How does a small protein hold on to a surface that is partly greasy and partly charged? Nonpolar side chains benefit from escaping water, while polar groups pay for burial unless they find a partner. The site considered here, a helix and its neighboring loops on a bacterial ester cyclase, poses both problems to an 80-residue helical minibinder.

Target sequence: MTSDSEYNKALVRAHYEATANHFDPPAIDDQVGEDFFDHAAGARLGPEGVKRHIQGMKVVFPDLRVTIEDIIAEGDRVAVRARWQGTHSADFRGIPASHERIEFTGMVFWRIADGKIRERWASVDLLGPLKEAAEV

Starting binder: SDDEEEEELIERFLSLMGPFEDKFDEIFEKFFFGDGDADELDEEEREDGEALMDLINFLVEKRGMTYLEAYRLIRRLARQ

Computation, rather than measurement, supplies every structure here and every verdict on whether binding rises, falls or holds. Each step makes replacements in the binder and is compared with the working design, the best one so far.

Q: In the binder's second helix, Phe32 rests on target Arg52, Gln55 and Gly56, and Phe33 on target His53, Gly56, Met57, Val60 and Phe92. What does p.Phe32Leu/p.Phe33Met do to the strength of the complex?

A: It greatly weakens it, by prediction. Leu32 keeps only a backbone hydrogen bond, to target His53, and Met33 loses its packing on target His53 and Val60. Together, the slimmer side chains probably cover too little surface.

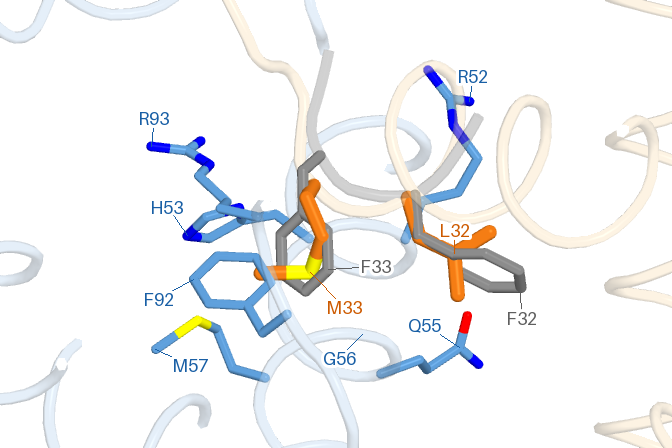
Close-up of p.Phe32Leu/p.Phe33Met near target Arg52, Gly56 and Phe92, with old side chains in gray, new ones in orange and target residues in blue. Dashes in these pictures mark polar contacts in a single prediction; the text follows the consensus of the predictions, so the two can differ.

Q: Phe33 lies in that mostly nonpolar patch, while Tyr71, in the binder's fourth helix, leans on target Val59 and Ala90. Is p.Phe33Tyr/p.Tyr71Met an improvement?

A: No, it is predicted to be a long way backward. No reliable bound arrangement emerges. Burying a hydroxyl at 33 or losing the ring at 71 could be responsible.

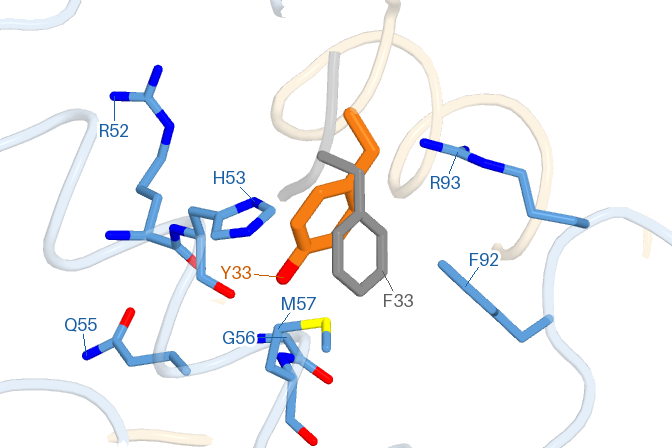
Close-up of p.Phe33Tyr near target His53, Met57 and Phe92, with the variant laid onto the earlier design's pose.

Q: Suppose we introduce p.Asp37Ser/p.Tyr71Arg, changing a loop residue that grazes target Gly42 and Ala43, and the ring on target Val59 and Ala90. What happens to binding?

A: Predicted binding decreases sharply, and the binder's placement is again uncertain. Asp37 makes so little contact that suspicion falls on the charged arginine facing nonpolar neighbors.

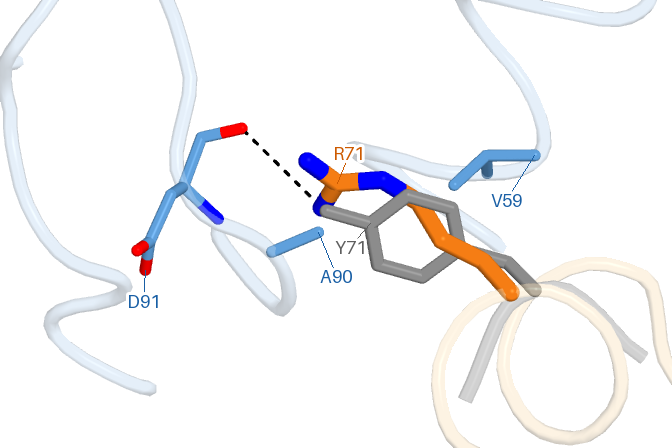
Close-up of p.Tyr71Arg with target Val59, Ala90 and Asp91.

Q: Binder Ile27 and Gly49 have no lasting target contact, Met53 in the third helix touches target Arg52, and Leu68 in the fourth meets target Val59, Pro62 and Ser89. Does p.Ile27Leu/p.Gly49Ala/p.Met53Glu/p.Leu68Pro bind more tightly or more loosely?

A: Far more loosely, the model suggests, and it settles on no convincing complex. Proline disrupts helical hydrogen bonding, making it a plausible culprit among the four.

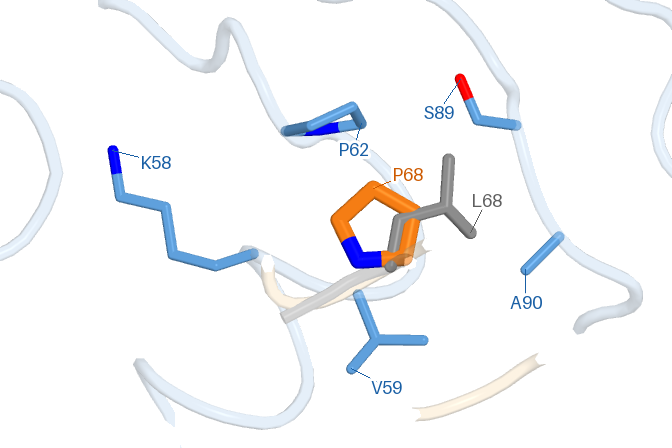
Close-up of p.Leu68Pro with target Val59, Pro62 and Ser89.

Q: Binder Glu29 forms a salt bridge and a backbone hydrogen bond with target Arg93. Gly36 and Asp37 skim the target loop around Gly42, and Asn57 hydrogen-bonds to target Gln55. What does p.Glu29Asp/p.Gly36Ser/p.Asp37Ser/p.Asn57Phe do to the complex?

A: It weakens it severely in the prediction. Asp29 keeps the hydrogen bond but loses the salt bridge, Ser37 loses contact, and Phe57 merely brushes target Gln55. A new backbone bond from Ser36 to target Ala41 apparently cannot repay those losses.

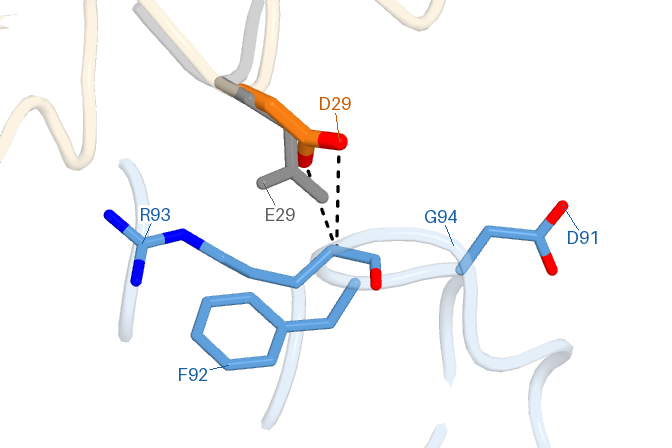
Close-up of p.Glu29Asp with target Phe92 and Arg93.

Q: With Glu29 paired to target Arg93 and Phe33 in its nonpolar patch, is p.Glu29Asn/p.Phe33Tyr an improvement?

A: No, the computed setback is large. Neutral Asn29 scarcely reaches target Arg93, and Tyr33 packs only against target His53. The patch may have no good place for a hydroxyl, though the lost charge pair could matter too.

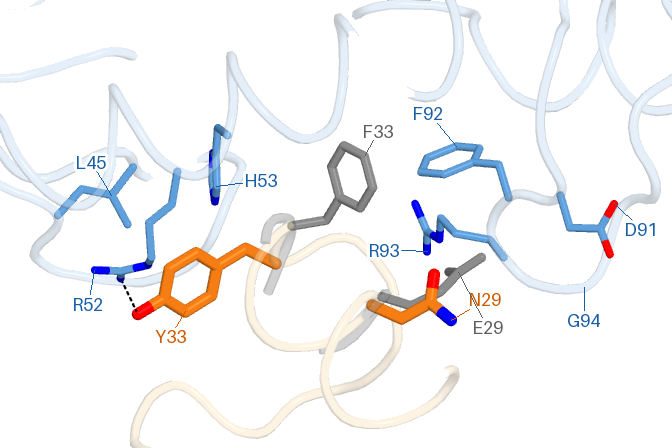
Close-up of p.Glu29Asn/p.Phe33Tyr near target His53, Phe92 and Arg93.

Q: Suppose p.Phe33Trp/p.Met53Tyr enlarges both the ring beside target Phe92 and the side chain on target Arg52. What happens to binding?

A: It is expected to decrease. Both new residues keep their predecessors' partners, so the contacts do not explain the loss.

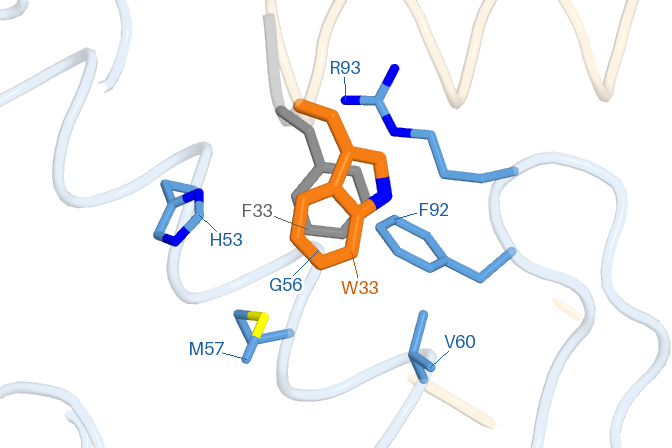
Close-up of p.Phe33Trp with target His53, Met57, Val60 and Phe92.

Q: Asp35, in a binder loop, makes a salt bridge with target Arg93, and Arg75, in the fourth helix, makes one with target Asp91. Does p.Asp35Glu/p.Arg75Lys bind more tightly or more loosely?

A: Neither; it is predicted to bind about as well. Glu35 preserves its bridge, while Lys75 hardly meets target Asp91, suggesting that this second pairing is dispensable. The starting binder remains the working design.

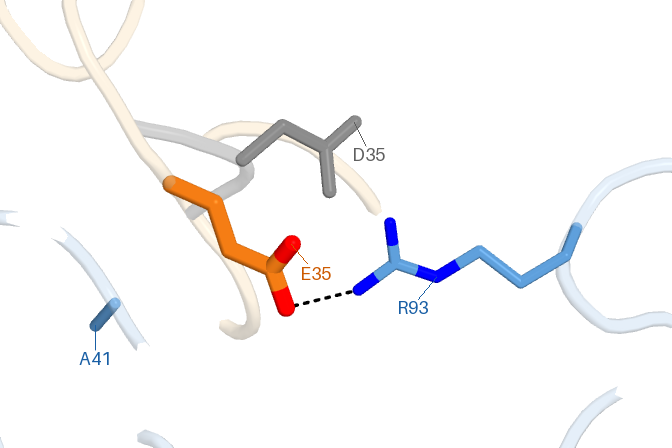
Close-up of p.Asp35Glu with target Ala41 and Arg93.

Q: Leu52 and Ile56, in the binder's third helix, make no persistent contact with the target. What does p.Leu52Met/p.Ile56Met do to the strength of the complex?

A: It strengthens it, as modelled, and both replacements enter the working design. Met52 remains out of contact, Met56 just grazes target Val59, and the bridge from binder Arg75 disappears. These contacts explain little; flexible methionines may help the binder's helices settle.

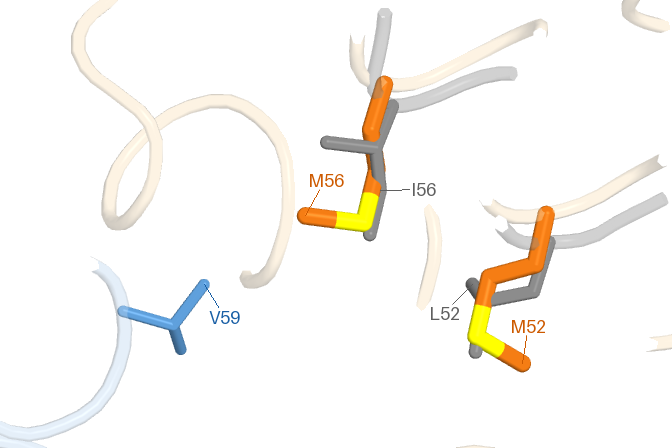
Close-up of p.Leu52Met/p.Ile56Met with target Val59.

Q: Binder Glu29 pairs with target Arg93, Phe33 fills its patch, Met56 grazes target Val59, and Tyr67 in the fourth helix spans target Phe23, Gln55, Lys58 and Val59. Is p.Glu29Leu/p.Phe33Val/p.Met56Phe/p.Tyr67Phe an improvement?

A: No, predicted binding is much poorer. Leu29 trades polar bonds for packing on target Phe92 and Arg93, and Phe56 settles on target Gln55 and Val59. But Phe67 loses target Val59, and Val33, probably too short, reaches only target Phe92.

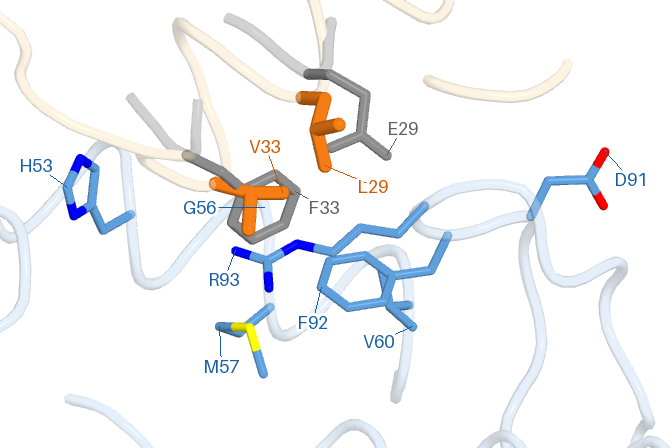
Close-up of p.Glu29Leu/p.Phe33Val near target Val60, Phe92 and Arg93.

Q: Binder Leu68 sits against target Val59 and Pro62, and Arg72 hydrogen-bonds to the backbone of target Ser89. What happens to binding with p.Leu68Glu/p.Arg72Gln?

A: Computed binding decreases. Glu68 keeps both neighbors and adds target Ser89, while Gln72 loses the hydrogen bond. That loss, or a charge pressed against nonpolar groups, may outweigh the restored bridge from binder Arg75.

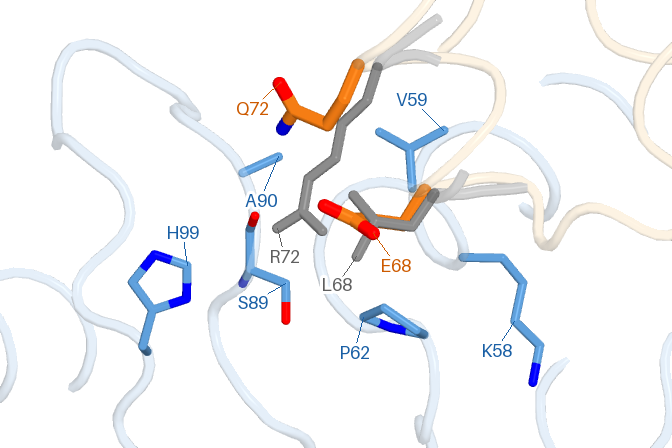
Close-up of p.Leu68Glu/p.Arg72Gln with target Val59, Pro62 and Ser89.

Q: Binder Phe31 packs against target Arg52 and bonds to it through the backbone, Phe32 and Phe33 cover target Gly56 and its surroundings, and Asn57 bonds to target Gln55. Does p.Phe31Met/p.Phe32Tyr/p.Phe33Asn/p.Asn57Ser bind more tightly or more loosely?

A: More loosely, according to the prediction. Tyr32 preserves the packing, but Met31 keeps only its backbone bond and Ser57 loses contact. Asn33 bonds to target Arg93 through the backbone and packs only on target Phe92. Reduced nonpolar coverage is a likely cost.

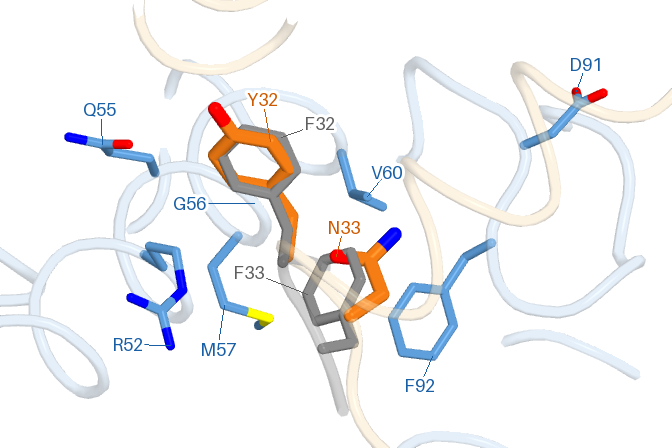
Close-up of p.Phe32Tyr/p.Phe33Asn near target Arg52, Gly56 and Phe92.

Q: Binder Met53 touches target Arg52 and Asn57 bonds to target Gln55, while binder Glu21 and Val60 have no regular partner. What does p.Glu21Ala/p.Met53Phe/p.Asn57Glu/p.Val60Ala do to the complex?

A: It is predicted to strengthen it, and all four join the working design. Phe53 spreads across target Lys51, Arg52 and Gln55, with a backbone hydrogen bond to the last. Glu57 keeps its bond, Met56 now packs on target Gln55, and neither alanine makes contact. The ring lying along those long side chains may explain the gain, though its effect is not isolated.

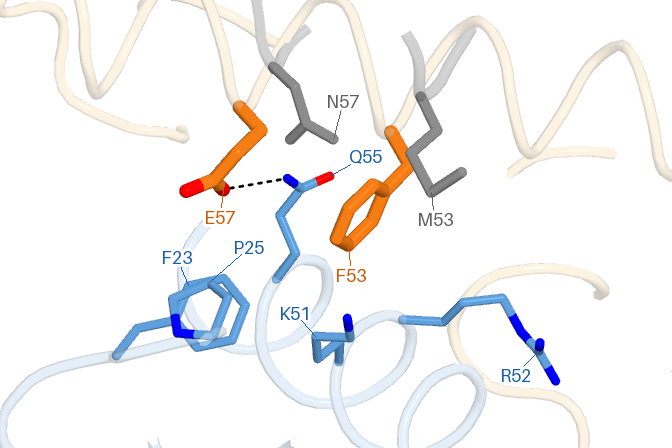
Close-up of p.Met53Phe/p.Asn57Glu with target Phe23, Lys51, Arg52 and Gln55.

Q: Binder Phe32 covers target Arg52, Gln55 and Gly56, and Tyr67 covers target Phe23, Gln55, Lys58 and Val59. Is p.Phe32Val/p.Tyr67Ser an improvement?

A: No, it falls far behind in the calculation. Val32 meets only target His53 and Gly56, Ser67 loses target Phe23, and binder Phe31 and Phe53 lose backbone bonds. Removing two rings seems to loosen their neighbors as well.

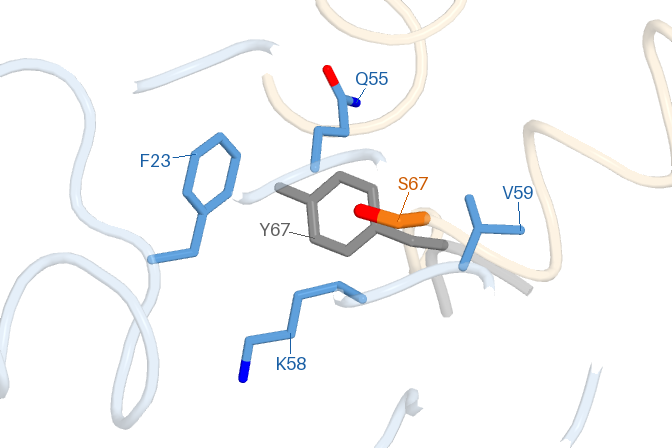
Close-up of p.Tyr67Ser with target Phe23, Gln55, Lys58 and Val59.

Q: Binder Phe31 lies on target Arg52, and Leu68 now rests on target Pro62 and Ser89. What happens to binding if we introduce p.Phe31Tyr/p.Leu68Gln?

A: Modelled binding drops steeply. Tyr31 keeps its contacts, and Gln68 stays on target Pro62 while bonding to the backbone of target Ser89. Those contacts leave the drop unexplained, though burying extra polar groups may be costly.

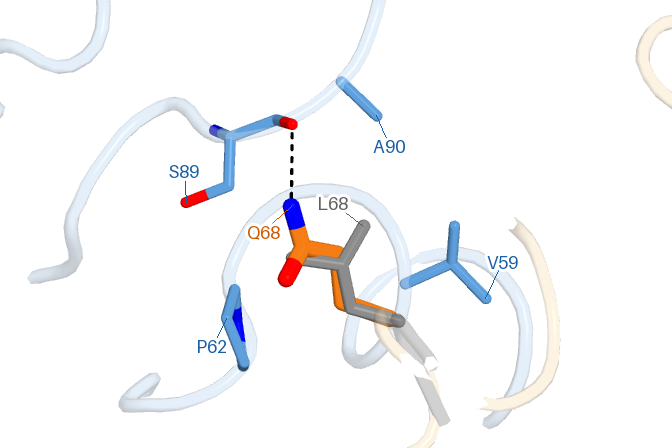
Close-up of p.Leu68Gln with target Val59, Pro62 and Ser89.

Q: Binder Phe33 packs on target Gly56, Met57, Val60 and Phe92, with a backbone bond to target Arg93, while Glu61 in the third helix has no steady partner. Does p.Phe33Leu/p.Glu61Lys bind more tightly or more loosely?

A: More tightly, by prediction, so the working design takes both. Leu33 keeps everything except target Met57, and Lys61 hydrogen-bonds to the backbone of target Phe23. Lysine can donate to a carbonyl as glutamate cannot, and leucine apparently fills the patch adequately. Either could account for the gain.

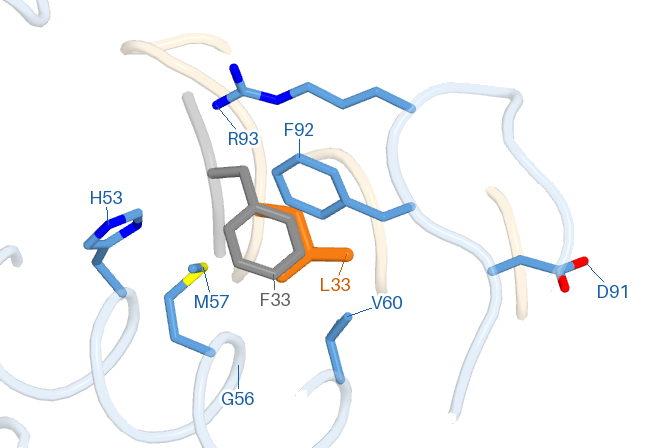
Close-up of p.Phe33Leu with target Gly56, Met57, Val60 and Phe92.

Q: Binder Phe32 and Leu33 flank target Gly56, Asp35 touches target Ala41 and pairs with target Arg93, and Ala38 skims target Arg52. What does p.Phe32Thr/p.Leu33Met/p.Asp35Gln/p.Ala38Gln do to the complex?

A: It weakens it greatly in the model, and the binder shifts. Thr32 moves onto target Gly56, Met57 and Phe92, Met33 meets target Phe92 and Leu126, and both glutamines make only glancing contact. Losing the ring and the salt bridge probably lets the binder slide.

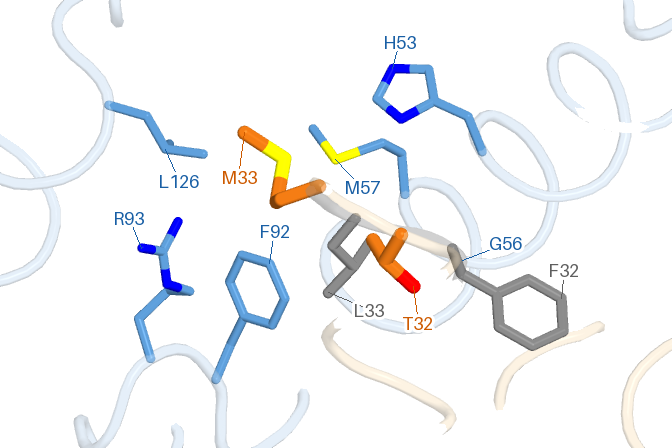
Close-up of p.Phe32Thr/p.Leu33Met near target Gly56, Phe92 and Leu126, with the old binder laid onto the new pose.

Q: Binder Glu29 now simply packs against target Arg93, and Tyr67 still spans target Phe23, Gln55, Lys58 and Val59. Is p.Glu29Val/p.Tyr67Phe an improvement?

A: No, it is a large predicted retreat. Val29 loses contact, Phe67 again misses target Val59, and binder Phe53 and Glu57 lose their hydrogen bonds to target Gln55. The tyrosine hydroxyl may help seat this region, but both tests of Phe67 also change position 29.

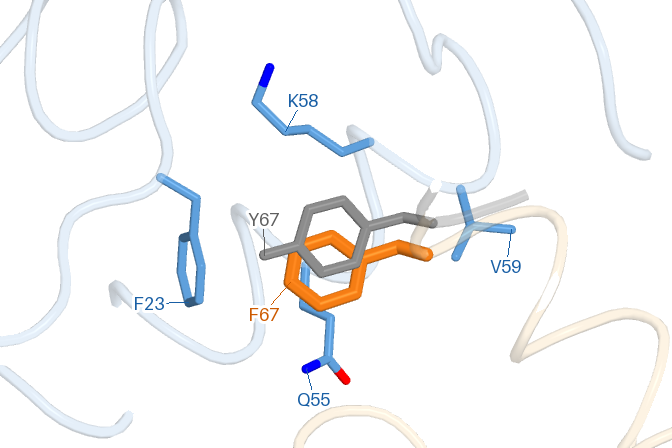
Close-up of p.Tyr67Phe with target Phe23, Gln55, Lys58 and Val59.

The best design overall carries p.Glu21Ala/p.Phe33Leu/p.Leu52Met/p.Met53Phe/p.Ile56Met/p.Asn57Glu/p.Val60Ala/p.Glu61Lys. It is predicted to bind far better than the starting binder, with a confidently modelled interface.

Final binder: SDDEEEEELIERFLSLMGPFADKFDEIFEKFFLGDGDADELDEEEREDGEAMFDLMEFLAKKRGMTYLEAYRLIRRLARQ

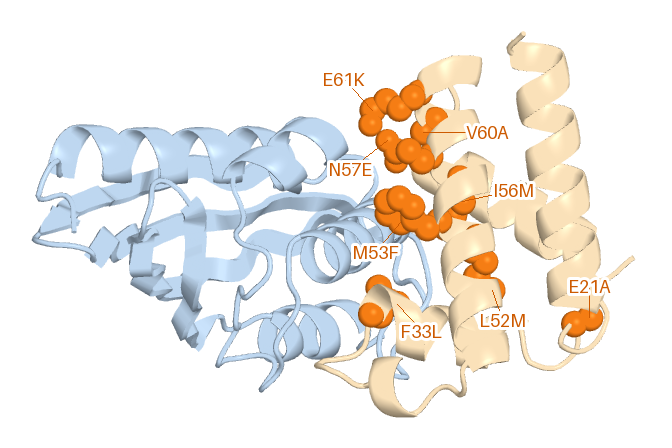
The whole final complex, with the target in pale blue, the binder in pale orange and side chains that differ from the start as orange spheres.

For this target, the predictions favor broad nonpolar coverage of the helix running from Lys51 to Val60. Binder Phe31, Phe32 and Phe53 lie around target Arg52, while Phe28, Tyr67 and Tyr71 converge on target Val59. Binder position 33 suits leucine or phenylalanine against target Gly56, Val60 and Phe92, and position 68 suits leucine beside target Pro62. Methionines at binder positions 52 and 56 are favored as a pair, for unclear reasons.

Around that core, the favored polar groups are an acid at binder position 35 and glutamate at 29 beside target Arg93, a hydrogen-bonding side chain at 57 for target Gln55, and lysine at 61 for the backbone of target Phe23. The salt bridge to target Asp91 appears optional.

Since every step combines replacements, the warnings are inferences too. The predictions argue against shrinking binder Phe32, putting short, polar or oversized side chains at 33, placing proline or polar groups at 68, and replacing Glu29, Tyr67 or Tyr71.